Q: What surface of the target does this minibinder cover?

A: A helical stretch of an IDEAL domain-containing protein from Bacillaceae. Leucine, isoleucine, valine, alanine and phenylalanine form a hydrophobic strip there, bordered by polar and charged residues.

Q: Here is the target sequence: MNNHHKSYKDNMKQRAMKKKQEQETFELELYAQLILDEAVFTFQEERHQQTIDQALDQRDEKAFKEASEQYVAFLRSYKQELHFD

And the 68-residue starting binder, our first lead: SFSLEMLKKVANTPIVKKVIKVLLESEDLDDDSEVNEIIEGLSPEEKEAMYFLIEEAKKTIRKLRAAQ

This is the structural model for those sequences.
């Protein structure tokens, strides 16, 4: 009887620990994905800024307008992706 | 240096999330020993893209820890 009661409590504790571990694993995966998405966005934004800066340094009005339009299109597409999430 | 295509390729591998999870659990973000073991088999361009992602992830993690 004591072994059955003790085994029941040990099984309940093991189930609770597994559920908590699964919750923590899911939260870790979510944070990792958000950090990754931010890093990729940062790379793309820096590349757009570099293209704009090059156009300004060269005083190239056509290149500046094209780079600015590409940057606006990039921001629009990124905003749409956030709404799907 | 690396291309956007390479960055997206690396970003879509399971290796990158494993690295970021290690960073999230790391107490010392300046200790790269475990991360370097995980990424050792990557090509040079893949490693450059990965290191960009690692440094951005560290910046974000430091901000999160400072806010607490």
């Amino acid at each position: 009887m004591n072994n059955h009661h003790k085994s029941y409590k040990d099984n309940m504790k093991q189930r609770a620990m597994k559920k908590k571990q699964e919750q923590e694993t899911f939260e870790l995966e979510l944070y990792a994905q958000l950090i990754l998405d931010e890093a990729v966005f940062t790379f793309q934004e820096e590349r757009h800024q570099q293209t704009i800066d090059q156009a300004l340094d060269q005083r190239d009005e056509k290149a500046f307008k094209e780079a600015s339009e590409q940057y606006v299109a990039f921001l629009r597409s990124y905003k749409q992706e956030l709404h799907f999430d | 240096s690396f291309s956007l295509e390479m960055l997206k390729k690396v970003a879509n591998t399971p290796i990158v999330k494993k690295v970021i999870k290690v960073l999230l659990e790391s107490e010392d973000l300046d200790d790269d020993s475990e991360v370097n073991e995980i990424i050792e088999g990557l090509s040079p361009e893949e490693k450059e893209a990965m290191y960009f992602l690692i440094e951005e992830a560290k910046k974000t993690i430091r901000k999160l820890r400072a806010a607490q």

What kind of evidence are we discussing?

A: Every structure and outcome here comes from computation, with none measured experimentally.

Q: The first candidate has leucine in place of Phe2, a binder loop residue that rests on target Phe43 and hydrogen-bonds through its backbone to Arg47. Which way does binding move?

A: Neither way appreciably, by prediction, so the lead stays. Leucine keeps both contacts, suggesting the ring is dispensable, though binder Phe52 loses contact with target Thr42.

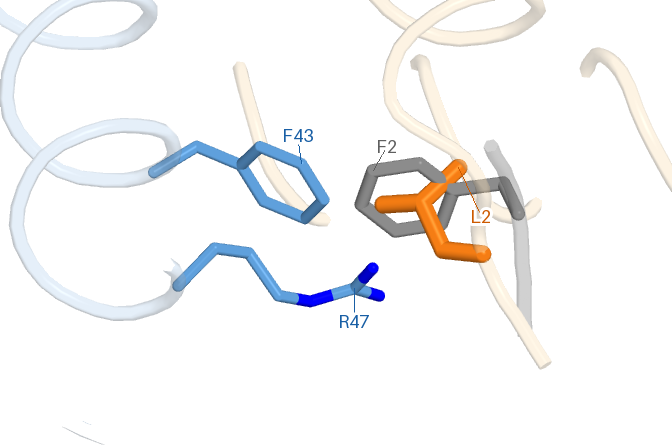
Leucine in place of Phe2 beside target Phe43 and Arg47, with the old side chain gray, the new one orange and target residues blue. The close-ups each come from a single predicted structure, whose polar contacts are dashed; a bond that most other predictions lack is treated as absent in the text.

Q: Next come asparagine in place of Lys17 and histidine in place of Phe52. In helix 2, Lys17 salt-bridges to target Glu29 and hydrogen-bonds to Gln33; in helix 4, Phe52 contacts target Thr42 and Phe43. Does the modelled complex tighten or loosen?

A: It loosens greatly, with no reliable pose. Losing either the charge pair or the hydrophobic packing could be responsible.

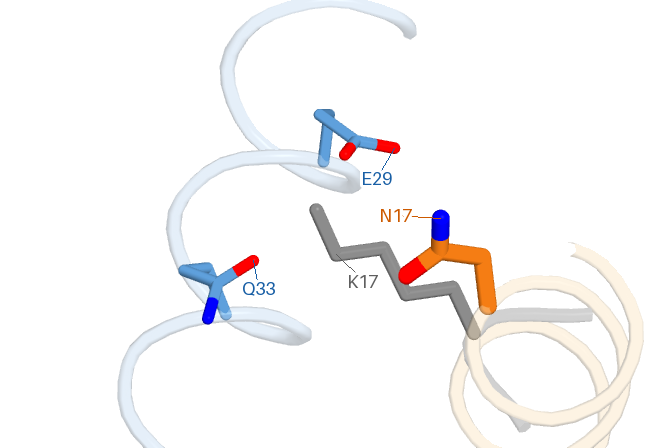
Asparagine in place of Lys17, overlaid on the earlier pose, near target Glu29 and Gln33.

Q: Should I expect a boost from tryptophan in place of Phe2 and tyrosine in place of Phe52, both neighbours of target Phe43?

A: No, expect a steep decline, and the binder's placement becomes uncertain. Larger, more polar rings may fit poorly here, but neither substitution is isolated.

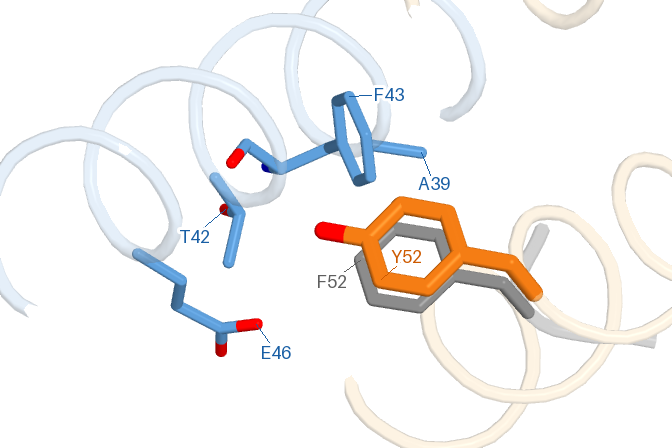
Tyrosine in place of Phe52 near target Ala39, Thr42, Phe43 and Glu46.

Q: What is your verdict on asparagine in place of Ser3 with phenylalanine in place of Leu4? The loop serine grazes target Phe43 and Arg47, while Leu4, in helix 1, lies against target Phe43 and Gln44.

A: Unfavourable; predicted binding goes down. No dependable pose emerges, so crowding by the new ring is only a guess.

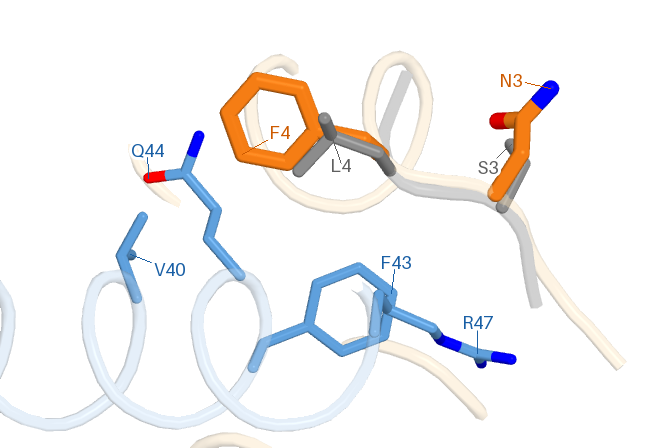
Phenylalanine in place of Leu4 and asparagine in place of Ser3 near target Val40, Phe43, Gln44 and Arg47.

Q: Leucine in place of Phe2 returns beside target Phe43, now with glutamate in place of Lys18, a helix 2 residue lacking steady target contact. Which direction does binding take?

A: Upward: predicted binding improves, and this becomes the current lead. Leu2 keeps the old contacts, Glu18 makes no steady ones, and binder Lys17 and Phe52 lose packing against target Gln33 and Thr42, respectively. Since Leu2 alone is neutral, Glu18 seems to make the difference in this pairing, though the contacts don't explain how.

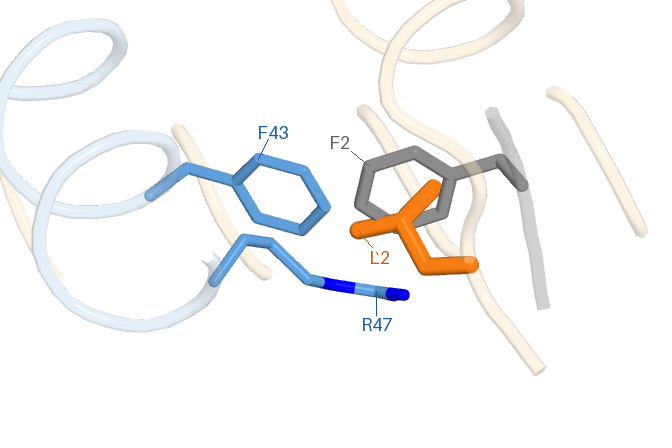
Leucine in place of Phe2 beside target Phe43 and Arg47.

Q: Leu53, in helix 4, leans on target Leu36. Does isoleucine in its place tighten or loosen the modelled complex?

A: It loosens it. Isoleucine still reaches Leu36, and binder Lys17 and Lys21 even gain packing against target Gln33 and Ala32, respectively. The contacts leave the decline unexplained; perhaps branching near the backbone suits this helix less well.

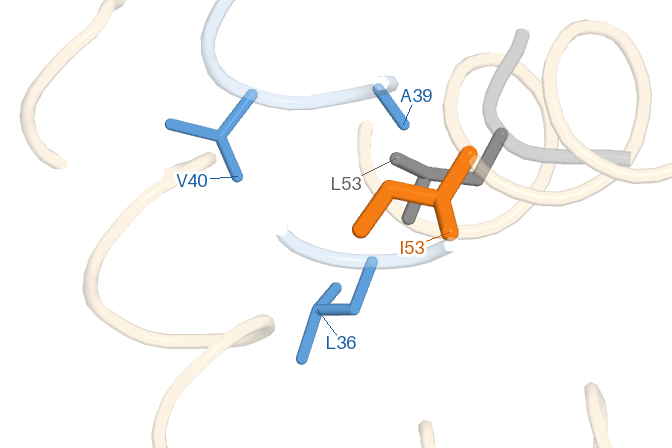
Isoleucine in place of Leu53 near target Leu36, Ala39 and Val40.

Q: Would methionine in place of Ile20 and lysine in place of Leu53 boost binding? Both old residues touch target Leu36, and Ile20, in helix 2, also meets target Ala32 and Ile35.

A: No, expect a large decline, without a trustworthy pose. Burying a charge against the hydrophobic strip is a plausible cause, although methionine may contribute.

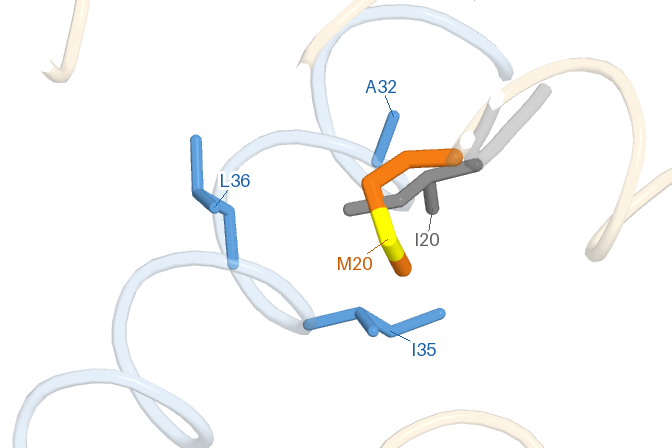
Methionine in place of Ile20, overlaid on the earlier pose, near target Ala32, Ile35 and Leu36.

Q: How do you judge tyrosine in place of both Lys17 and Ile61? Lys17 now touches target Ala32 besides bonding to Glu29 and Gln33; Ile61, in helix 4, sits against target Ile35.

A: Unfavourable; computed binding falls. Tyr17 contacts target Glu29 and Ala32 without the polar bonds, and Tyr61 only brushes target Tyr31. Binder Phe52 and Leu64 gain packing, but Lys21 loses its own salt bridge to target Glu29, and binder Leu24 leaves target Leu28. Losing both charge pairs may outweigh the gains.

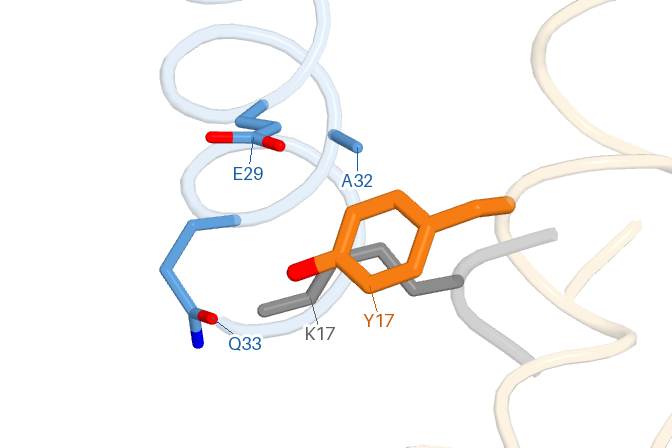
Tyrosine in place of Lys17 near target Glu29, Ala32 and Gln33.

Q: Thr60, in helix 4, hydrogen-bonds to target Glu38. Which way does binding go with tyrosine in its place?

A: Downward: predicted binding deteriorates. The binder adopts a different pose, with Tyr60 against target Val40 and the hydrogen bond gone. The ring may be too large for threonine's spot.

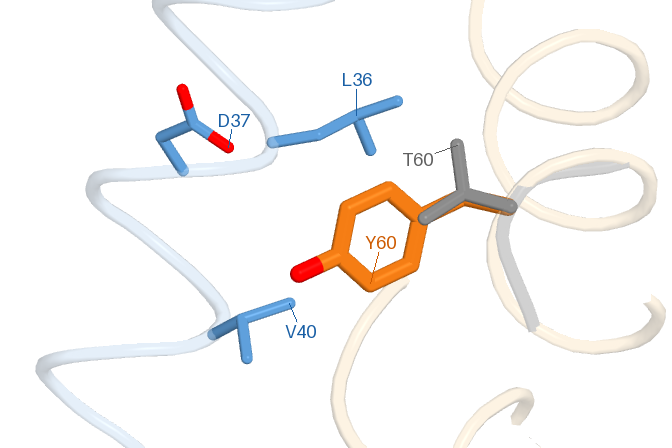
Tyrosine in place of Thr60 near target Leu36, Asp37 and Val40, with the old binder overlaid on the new pose.

Q: Does alanine in place of Val16, which contacts target Leu36 from helix 2, tighten or loosen the modelled complex?

A: It tightens it greatly, and this candidate becomes the current lead. Ala16 still touches Leu36, binder Lys17 now reaches it too, and binder Lys8 meets target Val40. The smaller side chain probably lets the helices settle closer.

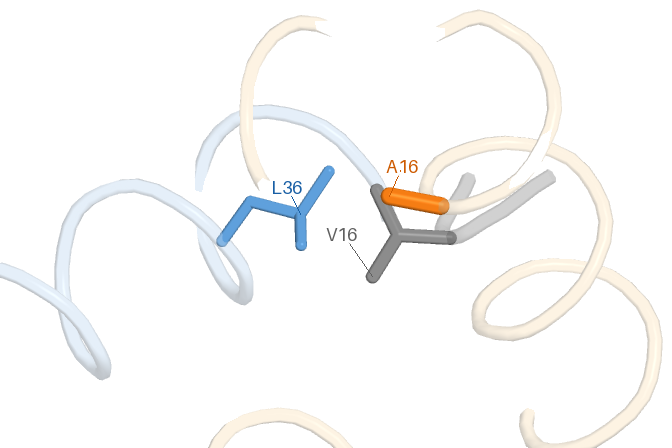
Alanine in place of Val16 beside target Leu36.

Q: Should I expect a boost from proline in place of Leu53, another partner of target Leu36?

A: No, expect a decline. Proline only skims target Leu36 and Ala39, and binder Lys17 loses contact with target Ala32. Reduced packing and proline's tendency to distort helices are both plausible reasons.

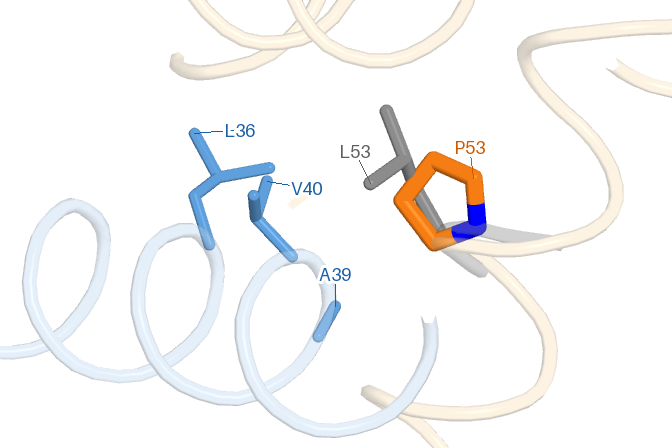
Proline in place of Leu53 near target Leu36, Ala39 and Val40.

Q: Glu56, in helix 4, rests on target Ala39 and Thr42, close to the like charge of target Glu46. What is the verdict on valine in its place?

A: Neutral; predicted binding is about flat, so the lead stays. Valine keeps the packing and removes the like-charge pairing, while binder Phe52 regains target Thr42. That repulsion may cost little, or valine's weaker helix preference may offset the relief.

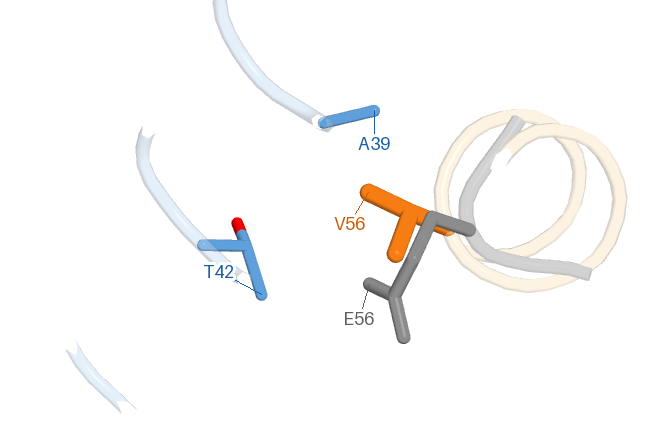
Valine in place of Glu56 beside target Ala39 and Thr42.

Q: With threonine in place of Ile61, the neighbour of target Ile35, which way does binding shift?

A: No clear change is predicted, and Ile61 stays. Threonine hardly reaches Ile35, suggesting this contact contributes little.

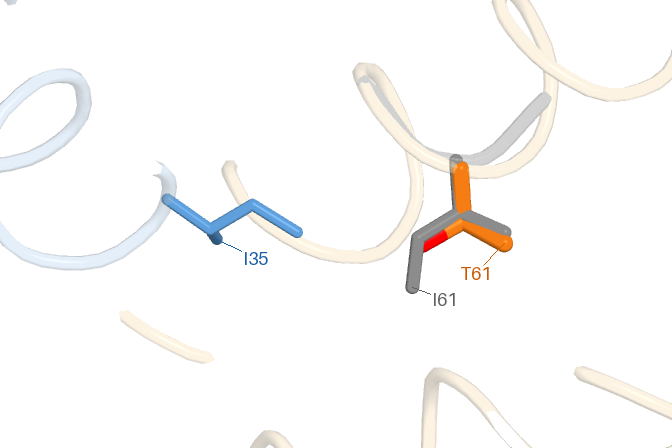
Threonine in place of Ile61 beside target Ile35.

Q: Consider glutamine in place of Leu2 and arginine in place of Lys21. Leu2 meets target Phe43 and Arg47; Lys21, in helix 2, lies on target Leu28 and salt-bridges to Glu29. Is the modelled complex tighter or looser?

A: Much looser, with no convincing pose. Arginine preserves the charge, so I suspect the polar glutamine beside Phe43, but either substitution could be responsible.

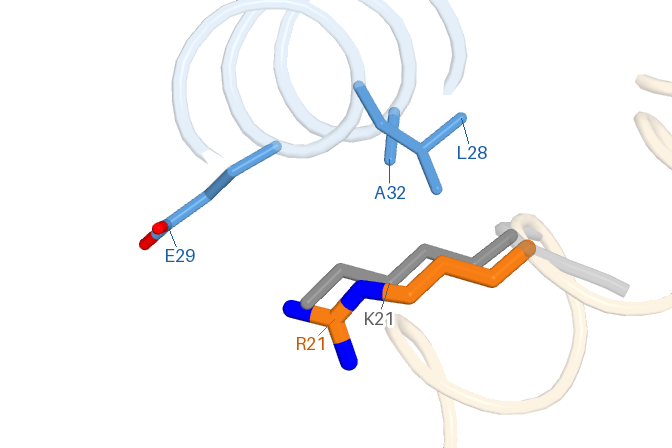
Arginine in place of Lys21 near target Leu28, Glu29 and Ala32.

Q: In helix 1, Leu4 contacts target Phe43 and Gln44, while Ala11 grazes target Leu36 and Val40. Should isoleucine in place of Leu4 and serine in place of Ala11 boost binding?

A: No, expect little change, and neither is carried forward. Both keep the old contacts, though binder Glu56 loses target Thr42. Their similar sizes probably make them tolerable.

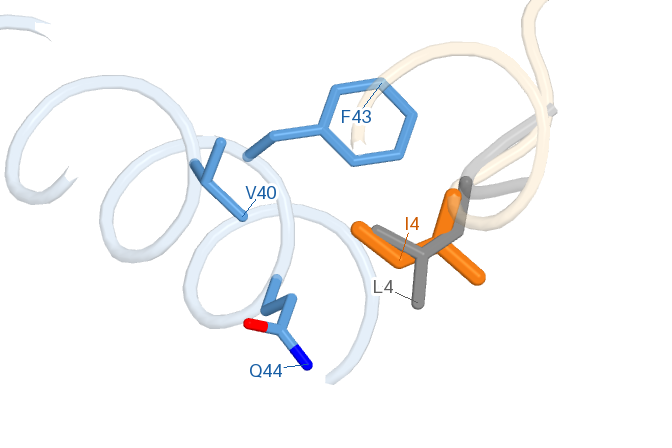
Isoleucine in place of Leu4 near target Val40, Phe43 and Gln44.

Q: What verdict goes to lysine in place of Leu2 with tyrosine in place of Leu7? Both leucines touch target Phe43, and Leu7, in helix 1, also covers target Val40.

A: Strongly unfavourable; computed binding drops sharply and the pose is unresolved. Added charge, added bulk or both may disrupt the hydrophobic cluster around Phe43.

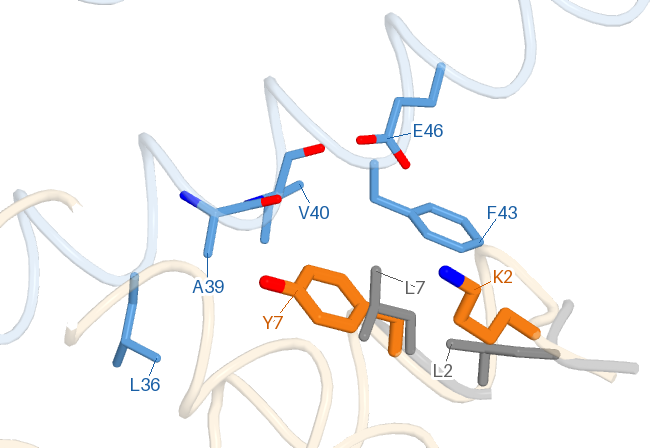
Tyrosine in place of Leu7 and lysine in place of Leu2 near target Leu36, Ala39, Val40, Phe43 and Glu46.

Q: Where does binding go with leucine in place of Phe52, whose ring lies against target Phe43?

A: Sharply downward, by prediction. Leu52 makes no lasting target contact, binder Lys17 and Leu53 both lose target Leu36, and Lys17 also loses target Ala32. The ring appears to support packing well beyond its own position.

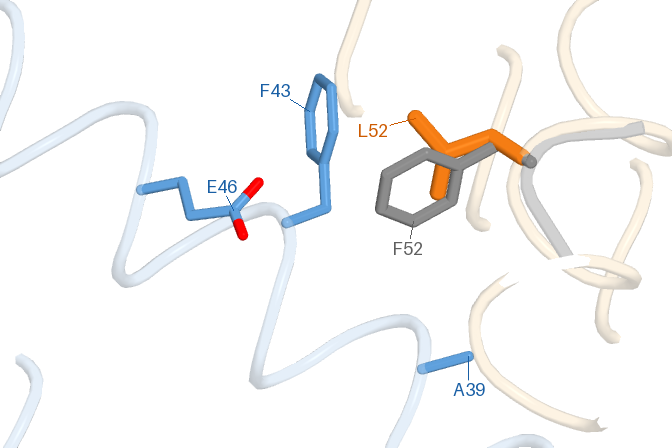
Leucine in place of Phe52 near target Ala39, Phe43 and Glu46.

Q: Which candidate ranks highest overall?

A: The one with leucine in place of Phe2, alanine in place of Val16 and glutamate in place of Lys18. It is predicted to bind far better than the start, with a confidently modelled interface.

Its sequence is: SLSLEMLKKVANTPIAKEVIKVLLESEDLDDDSEVNEIIEGLSPEEKEAMYFLIEEAKKTIRKLRAAQ

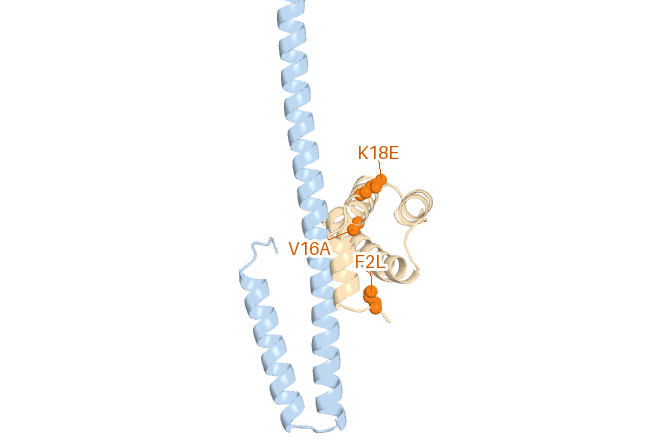
The whole final complex, with the target pale blue, the binder pale orange and side chains that differ from the start as orange spheres.

Q: What does this target want from a binder?

A: The predictions favour closely fitted hydrophobic packing along its helix. Around target Phe43, that means phenylalanine at binder position 52, leucine or phenylalanine at 2, leucine or isoleucine at 4, and probably leucine at 7. Around target Leu36, they favour a small alanine at binder position 16 and leucine at 53, alongside Ile20.

At the polar border, they favour keeping binder Lys17 and Lys21 paired with target Glu29, and binder Thr60 bonded to target Glu38. Binder Glu18 seems helpful without steady contact, while positions 56 and 61 show some tolerance.

They disfavour leucine at binder position 52, isoleucine or proline at 53, and tyrosine at 60. Adding charge, polarity or bulk to the hydrophobic clusters also looks risky, though that evidence comes from paired substitutions.